# Reading a nanobody interface on a YopX domain

A phenylalanine sits on a strand of the YopX protein domain-containing protein from Maribacter sp., with other aromatic residues on one side and acidic residues on the other. This site is the target of a nanobody, the binder. All structures and outcomes here are computed, not measured.

Target sequence: MKSQELRIGNWVDFEYGETERTYGFETQIEDAEDLVQIEHGNMKCRAIPLTKEWLEKFGFVKKTHSYTKDRISIKEQRKGYYFYHTGMEIKYVHQVQNLYYALTNEELTLKDETVIKD

Starting binder: QVQLQESGGGLVQAGSSLRLACAATGSTSNIRYMGWYRQAPGKQRGMVAIISRRASTNYADSVKGRFTISRDNAKNTVYLQMNSLKPEDTATYYCHAIAYDSRSGGVKLKNYWGQGTQVTVSS

Computed backbone of the complex, before any changes:
């Protein structure tokens, strides 16, 4: 992943572990130092594929063929998820977060959030 | 530059609880993650729990609901509360940290390991 695609608060799948064994850990980018380390290749991150479970966790409500939150609608089709108004494909969790921020000036948070221990 | 010291292991009966501690010293502000790994004889070392600087946690499926990782910011210490212990939890438990190396300009993350503490759970 390129650091230009990411903002603080974006969900990514962070790789960590030993030479013989690596693990995935879905986590949020916590500060600017994380972005520097991703840009330099020291912190290896993968994008998290968007799913209906992720949309529901963000508080999107299922309609017949779409997920809607605060007048933002994402269509579900056989080949993936698409922003209703433009048809742009949305492949990853961080792209939904950034789209929502661009349109609302607010960050997506997890629905029924128990405090993410901060 | 980061040193890790574990404590709290021991011999207990199945169903009991133990609390492991890992104190970090040195360049602790560079630590991004701390966690616990375990290794039983003849097995590969496996992740048990991990906690981020902002206390985001992740657990191995085999310990979810029984183990809790937490941290004390004032002491630079992470804890593993182990409840409902089973014989299959018997292993050497290692503290682990992932930290930025400030001398390398943050170019490379480094892994740090404690010496390990033995946990033995008998029937």
């Amino acid at each position: 992943m390129k650091s230009q695609e990411l903002r603080i608060g974006n969900w990514v799948d962070f790789e960590y572990g030993e030479t013989e064994r690596t693990y995935g850990f879905e986590t949020q980018i916590e500060d600017a130092e994380d972005l520097v380390q991703i840009e330099h290749g020291n912190m290896k991150c993968r994008a998290i594929p968007l799913t209906k479970e992720w949309l529901e966790k963000f508080g999107f409500v299922k309609k017949t063929h779409s997920y809607t939150k605060d007048r933002i609608s994402i269509k579900e089709q056989r080949k993936g998820y698409y922003f209703y108004h433009t048809g742009m494909e949305i492949k990853y969790v961080h792209q939904v977060q950034n789209l929502y921020y661009a349109l609302t000036n607010e960050e997506l948070t997890l629905k029924d959030e128990t405090v993410i221990k901060d | 530059q980061v040193q890790l010291q574990e404590s709290g292991g021991g011999l207990v009966q199945a169903g009991s609880s133990l609390r492991l501690a890992c104190a970090a010293t040195g360049s602790t502000s560079n630590i991004r993650y701390m966690g616990w790994y375990r290794q039983a004889p003849g097995k590969q070392r496996g992740m048990v729990a991990i906690i981020s600087r902002r206390a985001s946690t992740n657990y191995a499926d085999s310990v979810k609901g029984r183990f809790t990782i937490s941290r004390d910011n004032a002491k630079n210490t992470v804890y593993l509360q182990m409840n409902s212990l089973k014989p299959e939890d018997t292993a050497t438990y290692y503290c682990h940290a992932i930290a930025y190396d400030s001398r390398s300009g943050g170019v490379k993350l480094k892994n740090y390991w404690g010496q390990g503490t033995q946990v033995t759970v008998s029937s």

Numbering runs sequentially along each chain, not by an antibody scheme. Mutations are always in the binder, and each variant is built on and compared with the reference, the best design so far.

## 1. Arg32Ile

Is Arg32Ile a predicted improvement or regression in binding?

Result: A large regression. In the reference, Arg32 of CDR1 packs against target Glu30 and Asp34 and forms salt bridges with them. Isoleucine cannot pair with these acids, a plausible reason why the variant has no reliable pose.

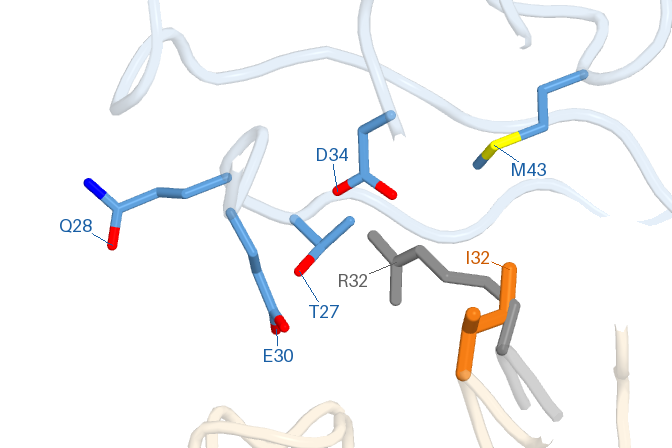
Arg32Ile, with the old side chain gray, the new one orange, and target residues including Glu30 and Asp34 blue. These views use one predicted model apiece and draw its polar contacts as dashes; the text follows the consensus of the predictions, so the two can differ.

## 2. Ser52Asn, Arg53Glu and Arg54His

Would the binder be expected to bind better or worse after these CDR2 mutations?

Result: Far worse. In the reference, Ser52 and the backbone of Arg54 hydrogen-bond to target Glu30, while Arg53 pairs with target Asp31 and Asp34. The variant cannot be placed confidently. Putting glutamate among acids may cause repulsion, although no mutation is isolated.

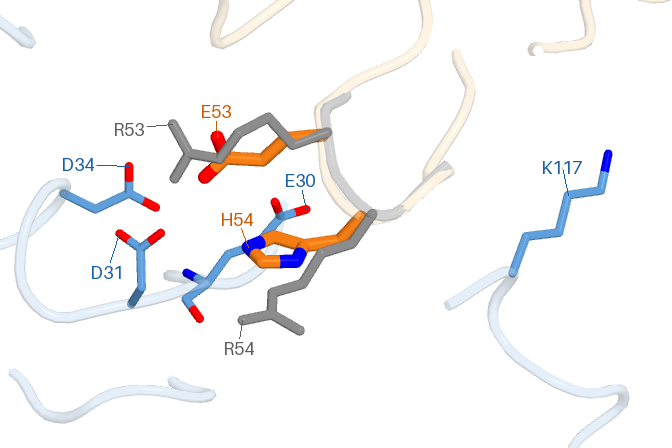
Arg53Glu and Arg54His, laid onto the earlier pose, near target Glu30, Asp31 and Asp34.

## 3. Lys108Gly

Is the Lys108Gly variant modelled as a stronger or weaker binder?

Result: Stronger, and it becomes the reference. Lysine and glycine at this CDR3 position both just graze target Asn42, so the contacts do not explain the gain.

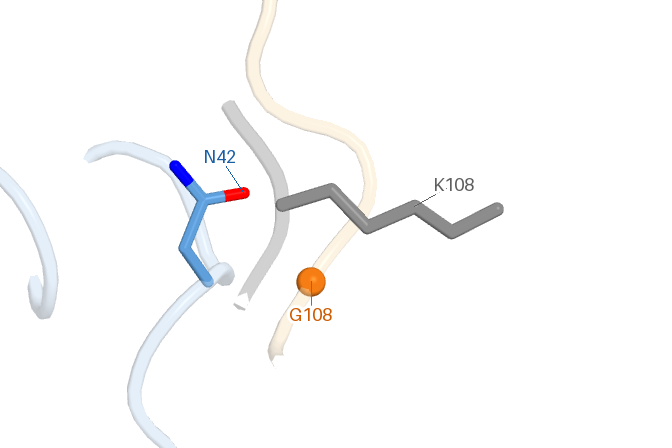
Lys108Gly beside target Asn42.

## 4. Ile50Phe, Gly108Ser and Leu109Phe

Do these mutations weaken or strengthen the predicted grip?

Result: They weaken it. In CDR2, Ile50 packs against target Tyr16 and Phe25, whereas Phe50 keeps only Phe25. In CDR3, Ser108 makes no lasting contact, and residue 109 trades target Asn42 for Phe14 and Met43. The pose shifts, and framework Met47 loses target Tyr23. The added rings may be too bulky for the original fit.

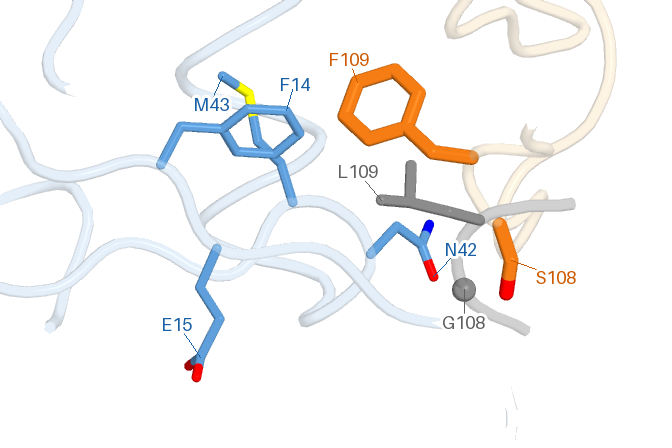
Leu109Phe and Gly108Ser near target Phe14, Asn42 and Met43.

## 5. Ile98Trp

Is Ile98Trp likely to strengthen binding?

Result: No, it is predicted to weaken it. Ile98 in CDR3 rests on target Tyr16. Tryptophan keeps that contact and reaches target Glu15, but binder Met47 loses its backbone hydrogen bond to target Tyr23, and binder Trp113 stops packing on target Glu18. The large ring may disturb its surroundings.

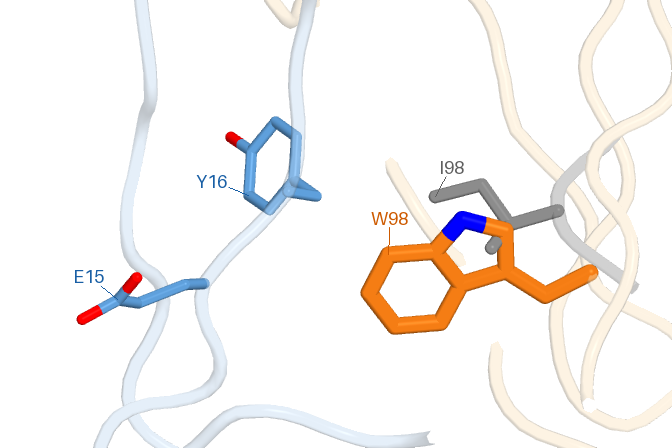
Ile98Trp beside target Glu15 and Tyr16.

## 6. Asn58Gly

Would you expect Asn58Gly to loosen the binder's hold?

Result: No, the modelled hold is about the same, and the reference stays. Asn58 in CDR2 hydrogen-bonds to the backbone of target Gly24 and packs on target Phe25, which glycine only brushes. Meanwhile, target Glu18 swaps a hydrogen bond with binder Trp113 for a salt bridge with binder Arg45. The asparagine appears dispensable.

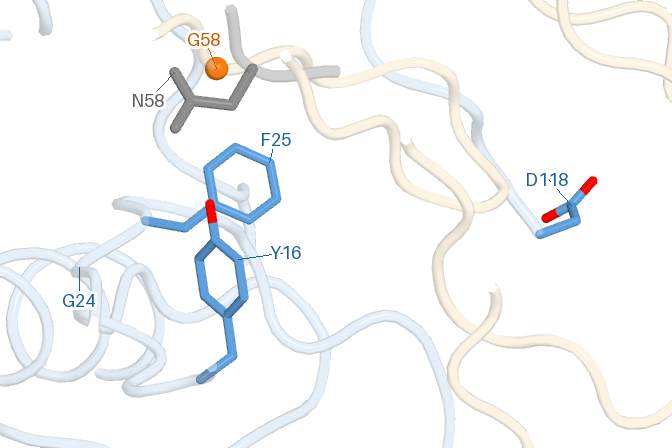
Asn58Gly near target Gly24 and Phe25.

## 7. Thr57Ile

Is Thr57Ile a computed improvement or regression?

Result: Neither; it performs on par and is not kept. Both side chains at this CDR2 position merely skim target Phe25, so extra hydrophobicity probably has little to work on. Binder Val107 loses its backbone hydrogen bond to target Asn42 without evident cost.

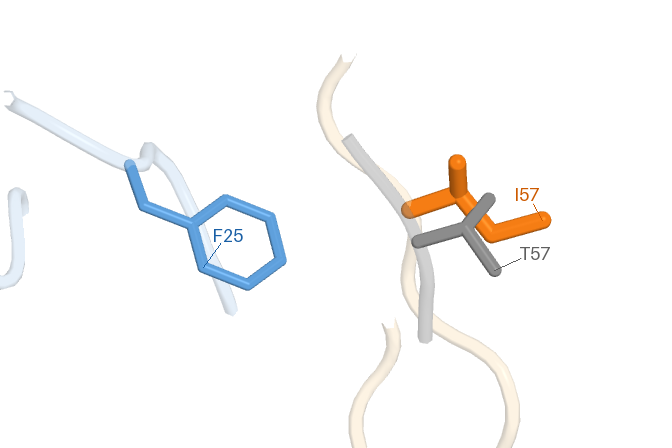
Thr57Ile beside target Phe25.

## 8. Ile50Ser, Tyr100Arg and Leu109Met

Is binding predicted to be better or worse after these mutations?

Result: Worse. Ser50 gives up the isoleucine's packing on target Tyr16 and Phe25. In a different pose, CDR3 residue 100 leaves target Gln37 and forms salt bridges with Asp31 and Asp34, while residue 109 moves from target Asn42 to Phe14, Tyr16 and Phe25. These attractive contacts apparently do not compensate for the arrangement they replace.

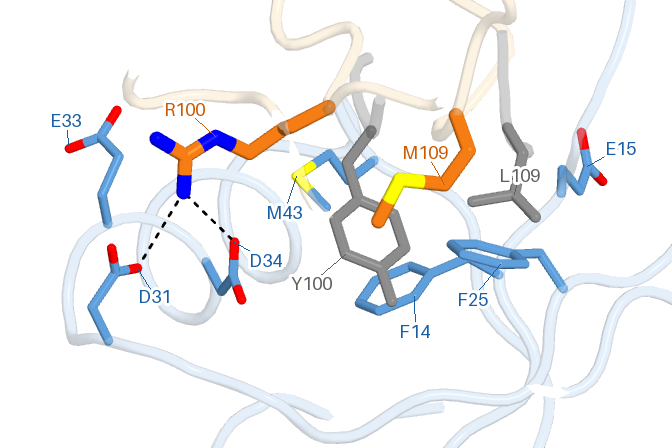
Leu109Met and Tyr100Arg, with the old binder laid onto the new pose, near target Phe14, Phe25, Asp31 and Asp34.

## 9. Tyr33Arg

Does Tyr33Arg give a stronger or weaker binder in the model?

Result: Much weaker. Tyr33 in CDR1 packs on target Phe14, Phe25 and Met43. Arginine keeps the phenylalanines, loses Met43 and pairs with target Asp34. The pose shifts, and binder Arg32 leaves target Glu30 for Asp31. This hydrophobic spot probably suits a ring better than a charge that competes for the nearby acids.

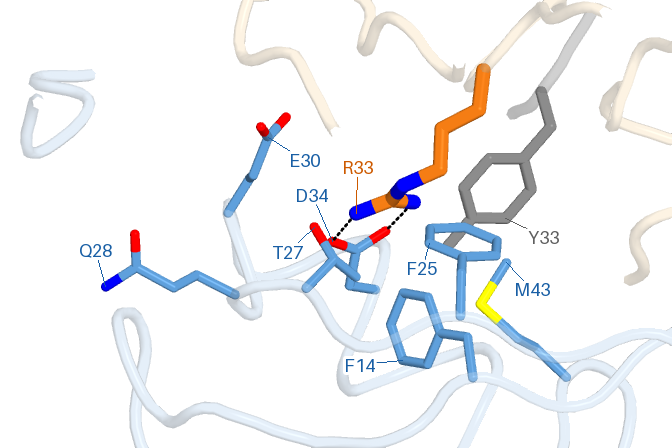
Tyr33Arg among target Phe14, Phe25, Asp34 and Met43.

## 10. Arg32Ser

Does Arg32Ser weaken or strengthen the computed grip?

Result: It weakens it greatly. The salt bridges to target Glu30 and Asp34 vanish, and serine finds no stable partner. Binder Val107 and Leu109 also lose target Asn42. As neither isoleucine nor serine substitutes, arginine's charge and reach both seem important.

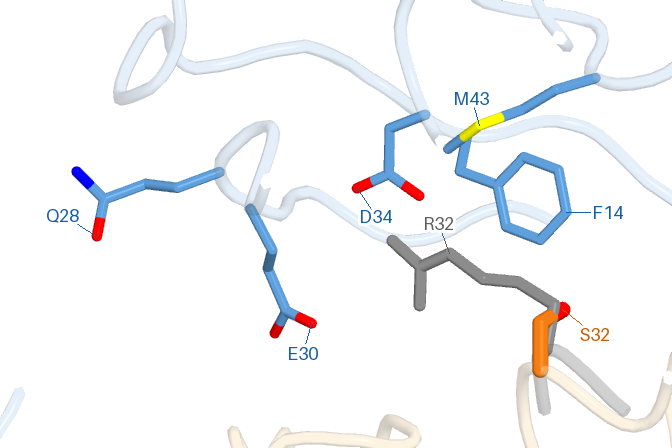
Arg32Ser near target Glu30 and Asp34.

## 11. Ser56Phe

Is Ser56Phe likely to strengthen binding?

Result: No, it is predicted to be neutral and is not kept. Ser56 in CDR2 lightly touches target Phe25, Thr27 and Glu30. Phenylalanine packs on target Trp11, Phe25 and Gln28, yet this broader contact brings no clear benefit.

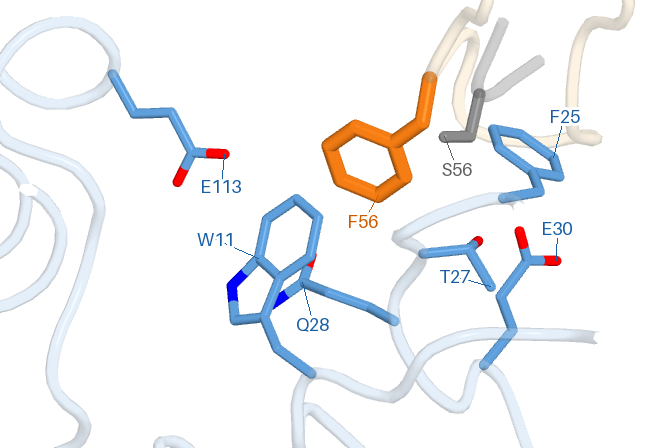
Ser56Phe near target Trp11, Phe25 and Gln28.

## 12. Ser56Thr

Would you expect Ser56Thr to loosen the hold?

Result: No, the modelled hold tightens, and this becomes the reference. Threonine turns serine's light touch into packing on target Trp11 and Phe25. Binder Tyr33 gains target Thr27, although binder Leu109 loses target Asn42. Phenylalanine reaches the same rings without benefit, so a compact fit may be what matters.

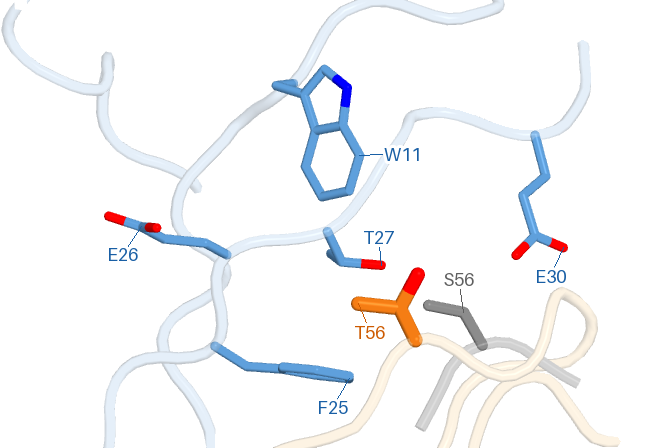
Ser56Thr beside target Trp11, Phe25 and Thr27.

## 13. Gly108Phe

Is Gly108Phe a predicted improvement or regression?

Result: Neither, so glycine stays. In the current reference, the backbone of Gly108 hydrogen-bonds to target Gln37. Phenylalanine loses that bond and only grazes target Asn42, while binder Val107 now packs on Gln37. Smallness is apparently not essential here.

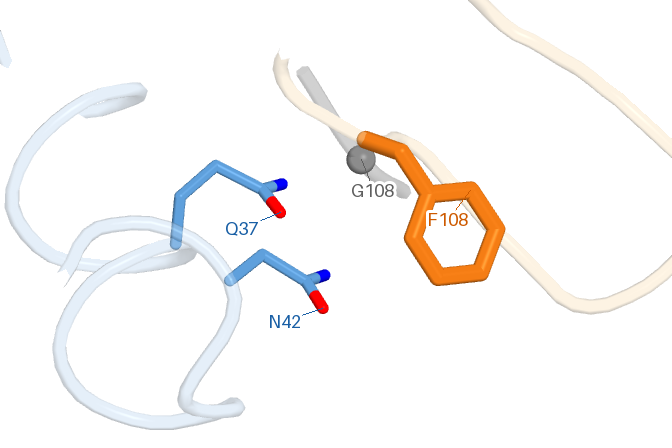
Gly108Phe near target Gln37 and Asn42.

## 14. Val107His

Would the binder be expected to bind better or worse after Val107His?

Result: Neither; it should be similar, and valine stays. Val107 in CDR3 brushes target Gln37 and Asn42. His107 makes a backbone hydrogen bond to Asn42, but earlier designs manage that with valine, so the imidazole seems to add little.

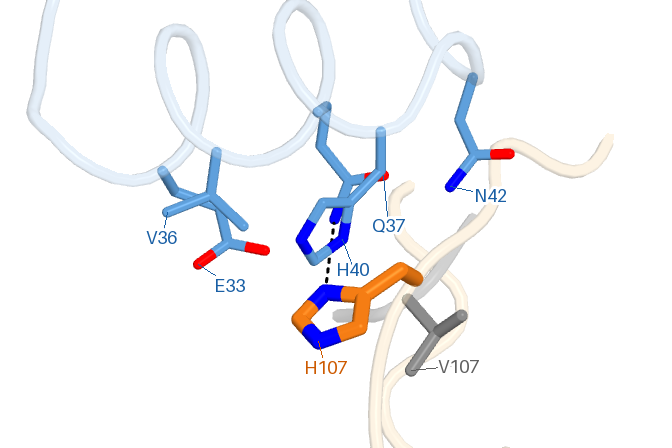
Val107His near target Gln37, His40 and Asn42.

## 15. Arg32Ala, Arg54Met and Gly108Asp

Is this variant computed to be a stronger or weaker binder?

Result: Far weaker, with no dependable pose. In the reference, Arg32 engages target Glu30, Asp34 and the Gln28 backbone, Arg54 contacts target Glu30, and Gly108 bonds to target Gln37. The mutations remove positive charge and add negative charge facing an acidic site. Losing Arg32 could suffice, judging by its single mutations, but the shares are unknown.

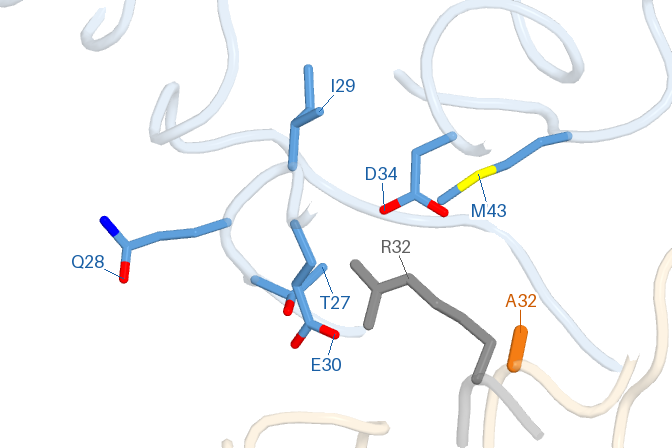
Arg32Ala near target Gln28, Glu30 and Asp34.

## 16. Tyr33Phe, Arg54Lys and Asn58Gly

Do these mutations weaken or strengthen the predicted grip?

Result: They strengthen it, and all are carried into the reference. Phe33 retains the tyrosine's packing on target Phe14, Phe25, Thr27 and Met43. Lys54 preserves the positive charge, packing and backbone hydrogen bond at target Glu30. Gly58 again gives up the bond to target Gly24 and most contact with Phe25.

The contacts do not account for the gain. Dropping a hydroxyl in hydrophobic surroundings might help, but only Asn58Gly is tested alone, and it is neutral on an earlier reference.

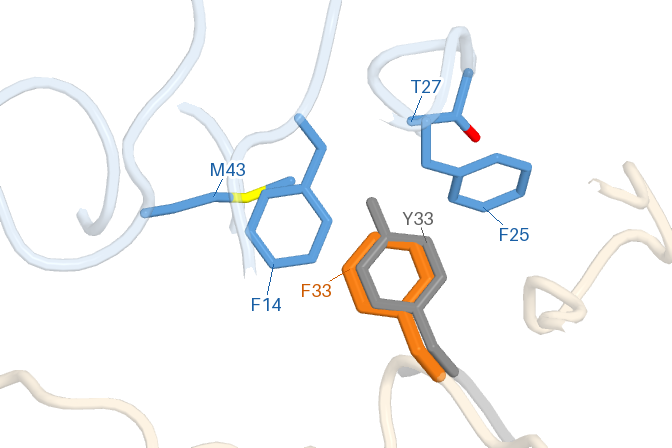
Tyr33Phe among target Phe14, Phe25, Thr27 and Met43.

## 17. Phe33Leu, Ile50Leu and Gly58Ser

Are these mutations likely to strengthen binding?

Result: No, they are predicted to weaken it greatly. Leu33 keeps target Phe25 and gains Tyr16, but loses Phe14, Thr27 and Met43. Leu50 retains target Tyr16 and Phe25, and Ser58 packs on Phe25. Binder Met47 also loses target Tyr16 and Tyr23. The missing ring at 33 is a plausible cause, though it is not isolated.

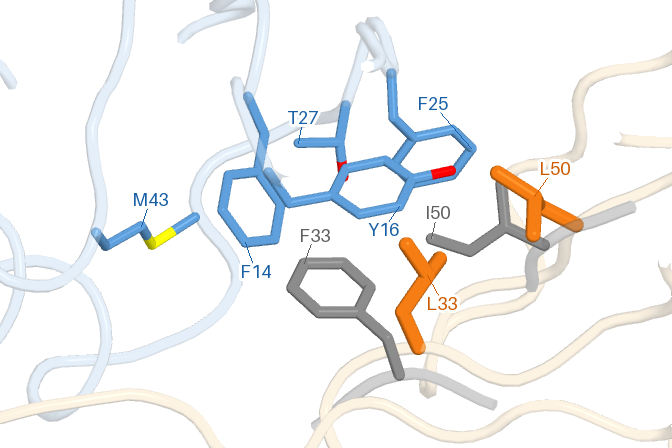
Phe33Leu and Ile50Leu near target Phe14, Tyr16, Phe25 and Met43.

## What this target wants from a binder

The best design is variant 16, carrying Tyr33Phe, Arg54Lys, Ser56Thr, Asn58Gly and Lys108Gly. It has a confidently modelled interface and is predicted to bind far better than the start.

Final binder: QVQLQESGGGLVQAGSSLRLACAATGSTSNIRFMGWYRQAPGKQRGMVAIISRKATTGYADSVKGRFTISRDNAKNTVYLQMNSLKPEDTATYYCHAIAYDSRSGGVGLKNYWGQGTQVTVSS

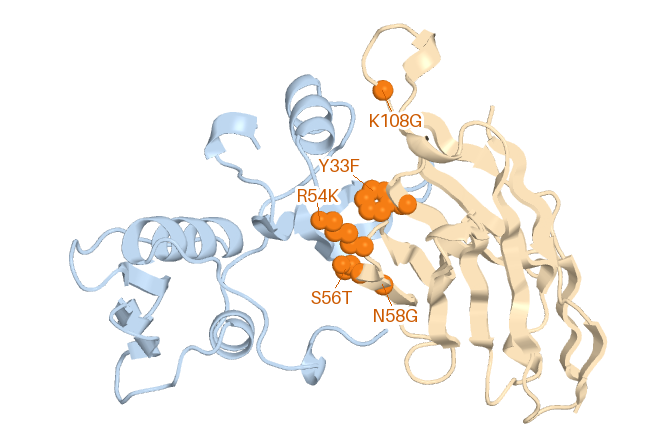
The final complex, with the target pale blue, the binder pale orange, and side chains that differ from the start as orange spheres.

At the target's acidic patch of Glu30, Asp31 and Asp34, the predictions favor positive charge. The clearest case is binder Arg32. Binder Arg53 and a basic residue at 54 accompany it, with Ser52 hydrogen-bonding to Glu30, though these are never varied alone.

On the target's aromatic face, the predictions favor an aromatic ring at binder position 33, against Phe14, Phe25 and Met43, and a compact threonine at 56, against Trp11 and Phe25. Moderately sized hydrophobic residues complete the packing: binder Ile50 and Ile98 on target Tyr16, Met47 on Tyr23, and Leu109 on Phe14 and Met43. Binder Tyr100 meets the helical Glu33, Asp34 and Gln37 of the target. Binder positions 57, 58 and 107 tolerate the single mutations tried, and 108 accepts glycine or phenylalanine.

The predictions argue against removing Arg32, putting arginine at 33 or tryptophan at 98, and making the binder more negative opposite the acids. They also give little reason to pursue new contacts that displace the existing pose.